The starting design is an antibody Fv set against a DUF2158 domain-containing protein from Pseudomonadota.

Target: MGIRENFKVGSKVVLNSGGPVMTVKSVESTPLSVRYWCQWFAGKKLEQGQFPQDSLEPVPEAGE

Starting design: VH: EVQLVESGGGLVQPGGSLRLSCAASGFTISNYEIHWVRQAPGKGLEWVASIDVDKDDKYYADSVKGRFTISADTSKNTAYLQMNSLRAEDTAVYYCARMDTGGGFLRIDYWGQGTLVTVSS VL: DIQMTQSPSSLSASVGDRVTITCRASQSINRRLAWYQQKPGKAPKLLIYSASRLQSGVPSRFSGSRSGTDFTLTISSLQPEDFATYYCQQQYYNVFTFGQGTKVEIK

Backbone model:
Amino acid sequence: MGIRENFKVGSKVVLNSGGPVMTVKSVESTPLSVRYWCQWFAGKKLEQGQFPQDSLEPVPEAGE
Amino acid sequence: EVQLVESGGGLVQPGGSLRLSCAASGFTISNYEIHWVRQAPGKGLEWVASIDVDKDDKYYADSVKGRFTISADTSKNTAYLQMNSLRAEDTAVYYCARMDTGGGFLRIDYWGQGTLVTVSS
Amino acid sequence: DIQMTQSPSSLSASVGDRVTITCRASQSINRRLAWYQQKPGKAPKLLIYSASRLQSGVPSRFSGSRSGTDFTLTISSLQPEDFATYYCQQQYYNVFTFGQGTKVEIK
């Protein structure tokens, strides 16, 4: 069976190592690999990068 | 109040068919996944099938693949499990359950009461 | 195939004991593991999701942890209502495999 896709376009994610909250822009999926293009702001500059699913964690919903 | 109510269980002979229903209330199934999980008498839980209702993506355990079909009717807010070519080892209580996938956290947070399926000559 | 192996299959304990149940995945599932409690004649109840996150309404004596492919459910001080069967479930693959269960009985 294939690896489940955890996130959709628009999902909020963060790297396991920390850093800024990122928005999922697109998903690239095969039976053996799920990768996400993510976007975030560094100040006013829009940045983007591609990350494997296992390096990303979901961001909890706003609230305490 | 979130509720899931299973129906359609009963006694059936080997090779027979049954259709289970999972009627949902208090939430809209198109925003969730619906899972079927069964438990044979005195045994553990066994995942059977799931559907992402919005995408119509369906997955099955190997033990039921080709024999069972999961589906959903959003106009009735109800999911179904069509069980064909039933075998003695399919005898179990069948639960339907809701999986919340919000924010990428996966939680099977509500379960029905279960419906008993007995496959016996 | 992904297999989830729980240990022990059963245990006997007294009220107030610290209880530890383990679940091993046959391959990496990251942190995508849930723990459930089930009492006789009832549907399962979610305790822990994402390996270590406590579900709303679940007492804080329940906790979950992960070391690689080994996952642990801990009850810090067993209460009378905690005598039940506990199941782990992997949620990394699209076949949502359960462990075989661990029955916790009163000594």

Numbering runs sequentially along each chain; antibody residues are marked VH or VL, and unmarked residues are the target's. Nothing here is measured in a lab: structures and outcomes are all computed predictions.

CDR-L3 lies along the target's N-terminus, with VL Tyr92 and VL Asn94 hydrogen bonding backbone to backbone with Arg4 and Gly2. Arg4 also forms a salt bridge with VH Glu33 and rests against VH Leu106 and VL Phe96. CDR-L1 reaches Asn6 and Asp54, while VH Phe105 covers Pro58 and Pro60. Each mutant is made from the best design so far, the incumbent.

## VL 30 and 32

Q: How does the VL Asn30Leu, VL Arg32Lys mutant bind compared with the incumbent?

A: It is predicted to bind more weakly. In CDR-L1, VL Asn30 hydrogen bonds to Asp54, which a leucine side chain cannot do, and VL Arg32 lies against Asn6. The mutant has no reliable pose, and either mutation could be responsible.

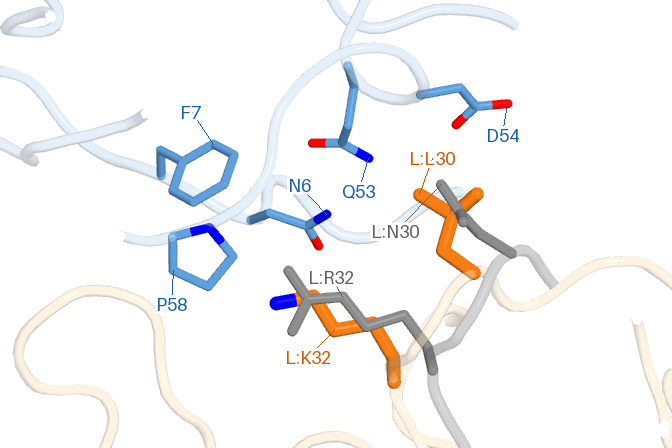
VL Asn30Leu and VL Arg32Lys near Asn6 and Asp54, with old side chains gray, new ones orange and target residues blue. Throughout, dashed lines are the polar contacts of just the one model drawn; the text follows the consensus of the predictions, so the two can differ.

## VL 92

Q: Does VL Tyr92Trp enhance binding?

A: No, it greatly reduces predicted binding. This CDR-L3 tyrosine presses against Ile3 and Asp54 and hydrogen bonds to the latter. Tryptophan is bulkier and lacks the hydroxyl, but with no dependable placement for the mutant, the cause is uncertain.

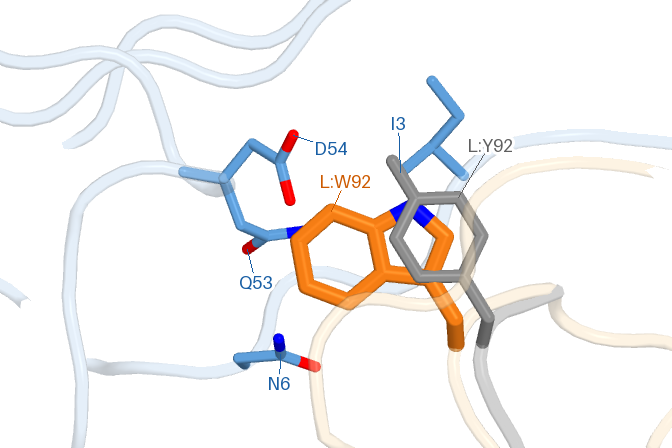
VL Tyr92Trp beside Ile3 and Asp54.

## VL 93 and 94

Q: Does VL Tyr93His with VL Asn94Glu improve binding, or is it a liability?

A: It is a major predicted liability. VL Tyr93 sits against Ile3, and VL Asn94 against Gly2 and Arg4. No convincing pose emerges; a smaller, more polar ring and a new charge may suit this partly hydrophobic stretch poorly.

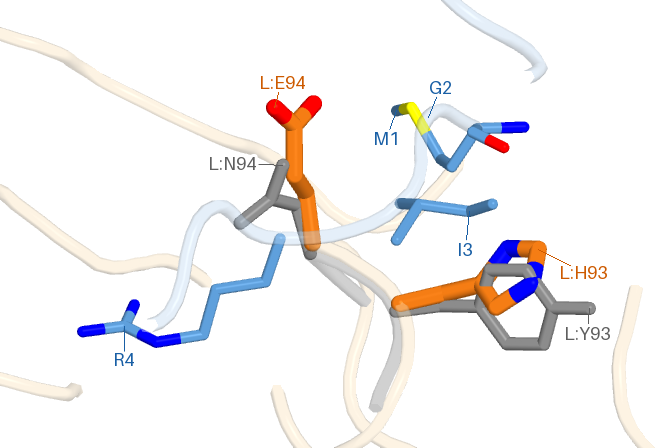
VL Tyr93His and VL Asn94Glu, overlaid on the earlier design's pose, by Gly2, Ile3 and Arg4.

## VH 105

Q: Is it fair to say that VH Phe105Trp outperforms the incumbent?

A: Yes, it does in the prediction, and it becomes the incumbent. At this CDR-H3 position, phenylalanine touches Pro58 and Pro60, whereas tryptophan settles on Pro58 alone. Broad aromatic faces often stack well on proline. New contacts elsewhere may help too: VL Asn30 leans on Asp54, and VL Arg31 forms a salt bridge with Glu57.

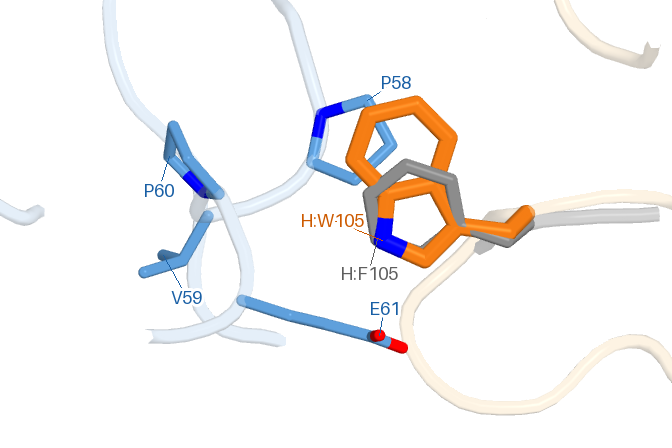
VH Phe105Trp next to Pro58 and Pro60.

## VH 101 and 103

Q: VH Thr101Pro plus VH Gly103Ser: good idea or bad for binding?

A: Bad; predicted binding drops sharply. VH Thr101 only grazes Arg4, and VH Gly103 brushes Phe7 and Pro58, so contacts explain little. The mutant has no trustworthy pose, perhaps because adding proline and removing glycine restrict the shape of CDR-H3.

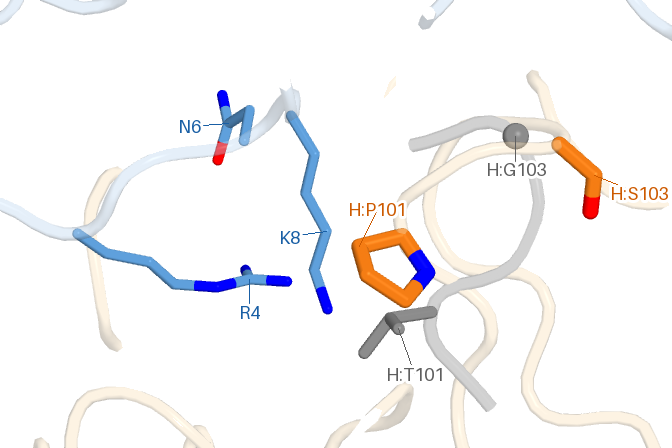
VH Thr101Pro and VH Gly103Ser with Arg4, Asn6 and Lys8.

## VL 31

Q: How does VL Arg31Phe compare with the incumbent?

A: It is predicted to bind more tightly and is carried forward. The salt bridge to Glu57 gives way to a ring lying against Glu57 and Pro58, and VL Asn30 loses a hydrogen bond to Asp54. Covering this surface seems worth more than the charge pair.

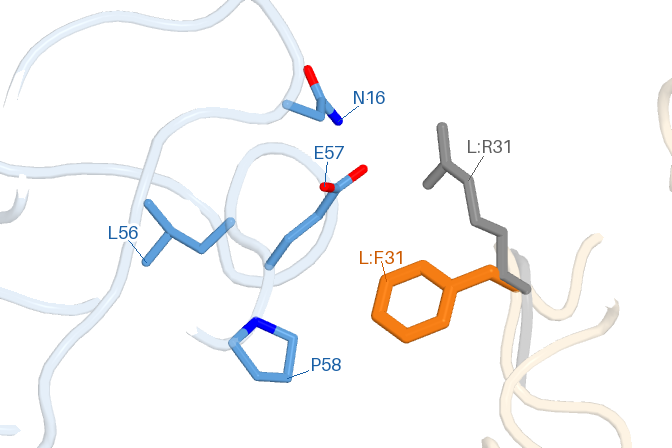
VL Arg31Phe beside Glu57 and Pro58.

## VL 92 and 94

Q: Does combining VL Tyr92Gly and VL Asn94Asp enhance binding?

A: No, computed binding falls steeply, leaving no credible pose. Glycine removes the ring that meets Ile3 and Asp54, while aspartate cannot donate the side-chain hydrogen bond that VL Asn94 now makes to the Gly2 backbone. Either loss could matter.

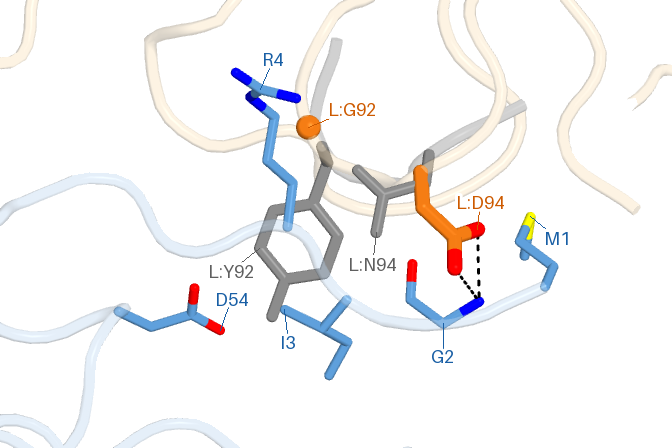
VL Tyr92Gly and VL Asn94Asp near Gly2, Ile3, Arg4 and Asp54.

## VH 103 and 105

Q: Are VH Gly103Met and VH Trp105Met together an improvement or a liability?

A: They are a large liability in the prediction. Neither methionine keeps steady contact with the target, so the ring on Pro58 goes unreplaced. VL Phe31 and VL Arg32 gain contacts with Asn6, but VL Asn30 and VL Tyr92 lose some with Asp54, suggesting that the interface shifts.

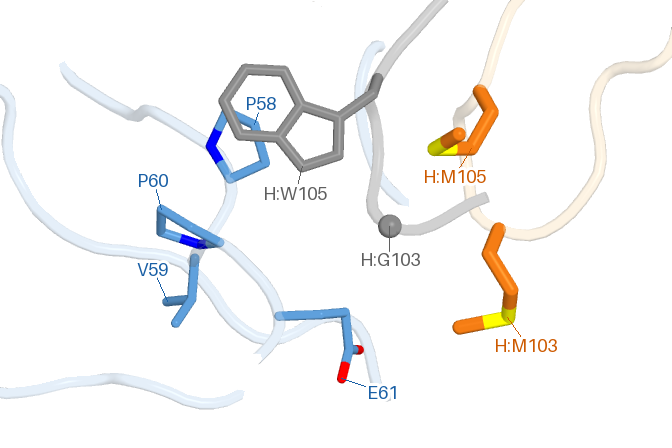
VH Gly103Met and VH Trp105Met with Pro58 and Pro60.

## VL 92 in the current background

Q: Does VL Tyr92Trp outperform an incumbent that now carries VH Trp105 and VL Phe31?

A: No, it is predicted to underperform by a wide margin. The tyrosine's contacts with Ile3, Arg4 and Asp54 again give way to an uncertain pose, so those two rings do not rescue the swap.

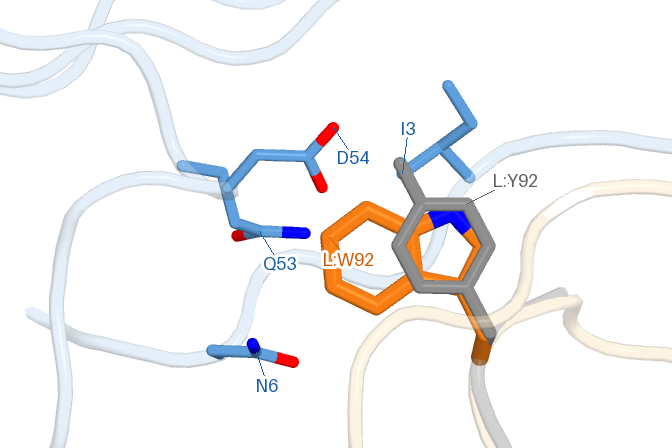
VL Tyr92Trp near Ile3, Gln53 and Asp54.

## VL 92 and 93

Q: VL Tyr92Ile with VL Tyr93Arg: good or bad for binding?

A: Bad; expected binding plunges. These tyrosines flank Ile3, with VL Tyr93 now also reaching Met1. Without them no reliable pose forms, plausibly because the two hydrophobic target residues lose their aromatic cover.

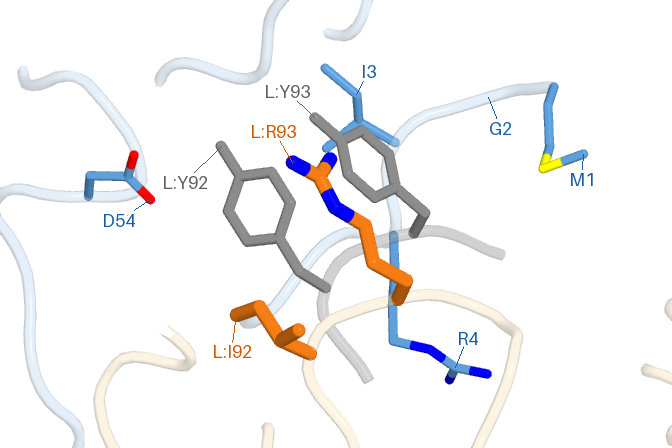
VL Tyr92Ile and VL Tyr93Arg near Met1, Ile3 and Asp54.

## VL 32 and 92

Q: How does the VL Arg32Trp, VL Tyr92Trp mutant compare with the incumbent?

A: It is predicted to bind more tightly and takes over as incumbent. VL Trp32 spans Asn6, Phe7 and Pro58, where arginine meets only Asn6. VL Trp92 gives up the hydrogen bond to Asp54, but keeps the tyrosine's other contacts and adds Gln53. Elsewhere, VL Asn30 regains its bond to Asp54, and VH Asp52 forms a salt bridge with Lys8.

Since VL Tyr92Trp alone fares poorly in this same background, VL Trp32 makes it workable, perhaps by anchoring the neighboring surface. VL Arg32Trp alone is untested.

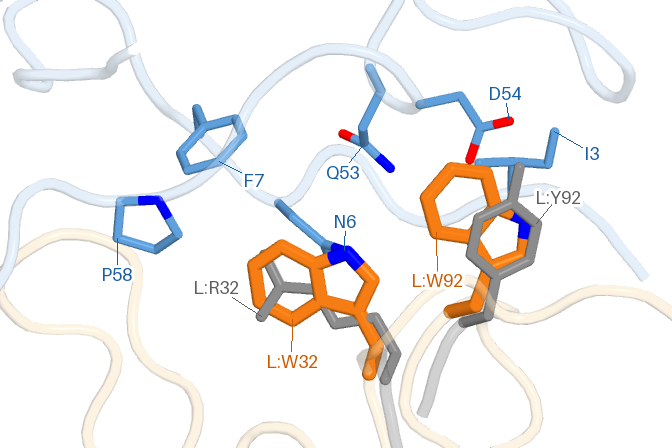
VL Arg32Trp and VL Tyr92Trp with Ile3, Asn6, Phe7, Asp54 and Pro58.

## VL 93 and 95

Q: Does VL Tyr93Arg with VL Val95Leu enhance binding?

A: No, it cuts predicted binding severely. Both original residues touch Met1, and the tyrosine also meets Ile3. The mutant cannot be placed with confidence. Arginine seems a poor match for that hydrophobic patch, though leucine's extra bulk may also count.

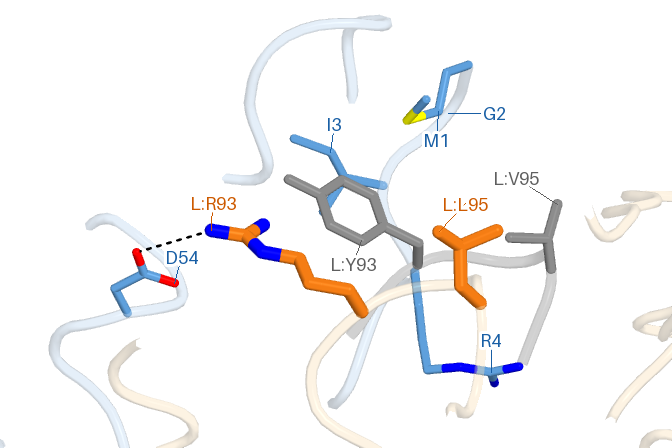
VL Tyr93Arg and VL Val95Leu beside Met1 and Ile3.

## VL 92 and 95

Q: Is VL Trp92Asp with VL Val95Ile an improvement or a liability?

A: It is a heavy predicted liability, with no dependable pose. Aspartate removes the ring against Ile3 and Gln53 and could repel Asp54. Isoleucine beside Met1 looks milder, but the two effects cannot be separated.

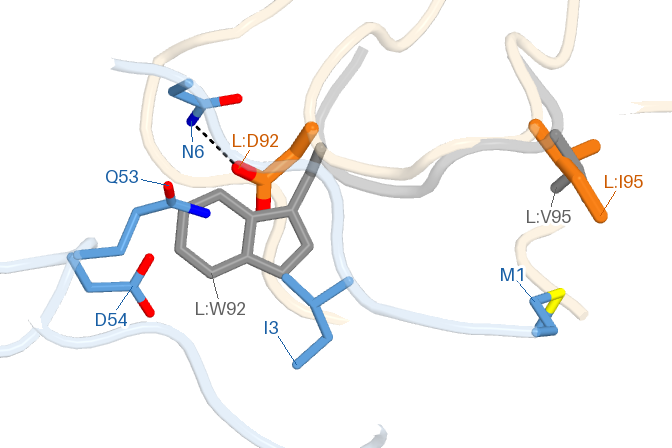
VL Trp92Asp and VL Val95Ile near Met1, Ile3, Gln53 and Asp54.

## VH 99 and VL 94

Q: Does the VH Met99Leu, VL Asn94Val mutant outperform the incumbent?

A: Yes, it is predicted to, and both mutations are kept. VH Leu99, like the methionine, only skims Arg4. VL Val94 loses asparagine's side-chain bond to Gly2 but preserves the backbone one and nestles against Gly2 and Arg4. VL Gln91 gains a backbone hydrogen bond to Asn6. Valine's liking for extended backbones may help, although neither mutation is tested alone.

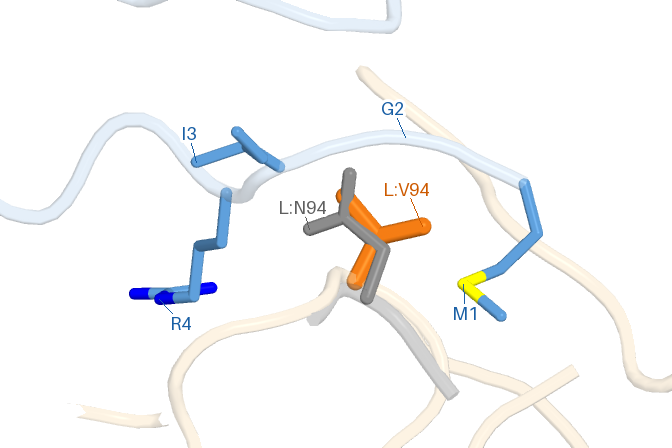
VL Asn94Val alongside Gly2 and Arg4.

## VH 105 and VL 31

Q: VH Trp105Pro plus VL Phe31Lys: good idea or bad?

A: Bad; modelled binding drops a long way. Both rings rest on Pro58, and VL Phe31 also covers Glu57. Lysine could in principle pair with Glu57, yet no convincing pose appears, probably reflecting lost cover on Pro58 or a distorted CDR-H3.

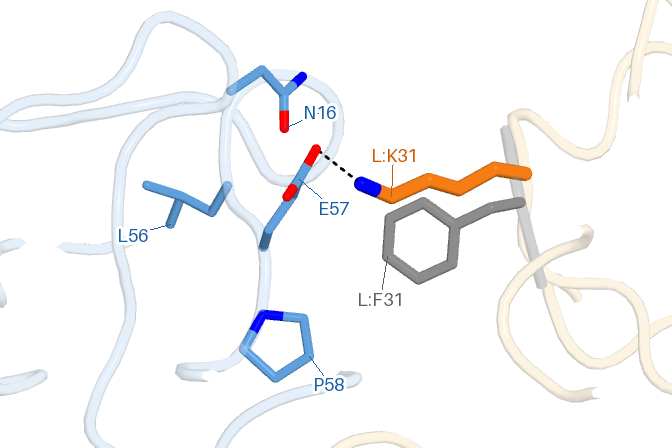
VL Phe31Lys next to Glu57 and Pro58.

## VL 30

Q: How does VL Asn30Met bind compared with the incumbent?

A: It is predicted to bind about as well, so the incumbent stays. Asparagine hydrogen bonds to the side chain and backbone of Asp54, while methionine simply lies against it. Those bonds appear replaceable here.

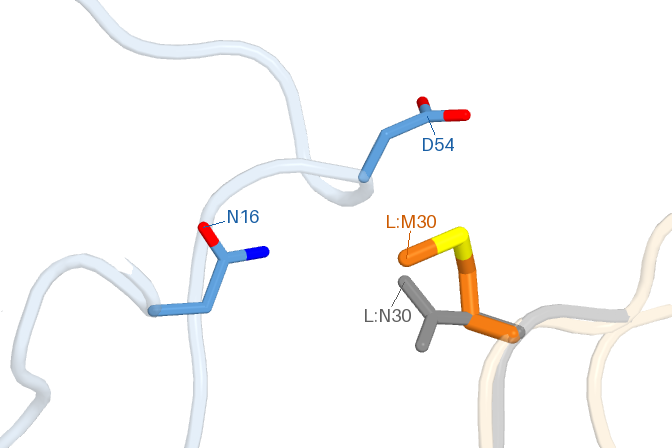
VL Asn30Met with Asn16 and Asp54.

## The resulting design

The best design overall carries VH Met99Leu and Phe105Trp, with VL Arg31Phe, Arg32Trp, Tyr92Trp and Asn94Val. It is predicted to bind far better than the start, with a confidently modelled interface.

Final design: VH: EVQLVESGGGLVQPGGSLRLSCAASGFTISNYEIHWVRQAPGKGLEWVASIDVDKDDKYYADSVKGRFTISADTSKNTAYLQMNSLRAEDTAVYYCARLDTGGGWLRIDYWGQGTLVTVSS VL: DIQMTQSPSSLSASVGDRVTITCRASQSINFWLAWYQQKPGKAPKLLIYSASRLQSGVPSRFSGSRSGTDFTLTISSLQPEDFATYYCQQQWYVVFTFGQGTKVEIK

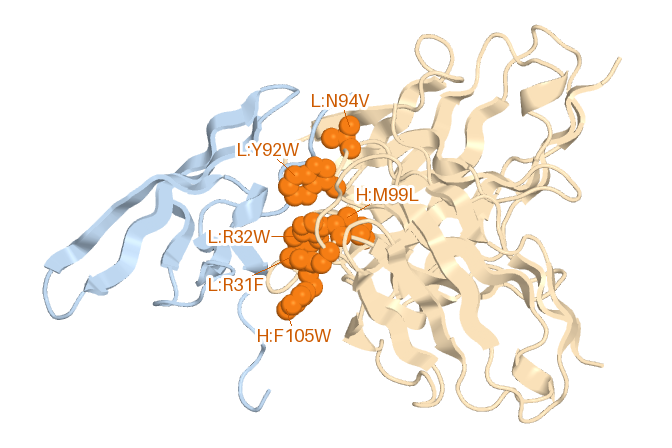
The whole final complex, target pale blue and binder pale orange, with side chains that differ from the start as orange spheres.

## What this target wants

The predictions favor aromatic rings around Pro58: tryptophan at VH 105 and VL 32, and phenylalanine at VL 31. Along the N-terminus, they favor backbone hydrogen bonds from VL 92 and 94, tyrosine at VL 93 over Met1 and Ile3, and valine at VL 95. VL 92 suits tyrosine, or tryptophan when VL Trp32 accompanies it. Valine at VL 94 does well alongside VH Leu99, and VL 30 accepts asparagine or methionine.

Arg4 stays held by VH Glu33, VH Leu106 and VL Phe96, and VL Arg53 pairs with Glu64 in the final model, though none of these positions is varied.

The predictions disfavor new charges at VL 92 to 94, losing the rings on Pro58 or Ile3, and replacing VH Gly103. Those warnings come from paired mutations, so the blame for any single one remains an inference.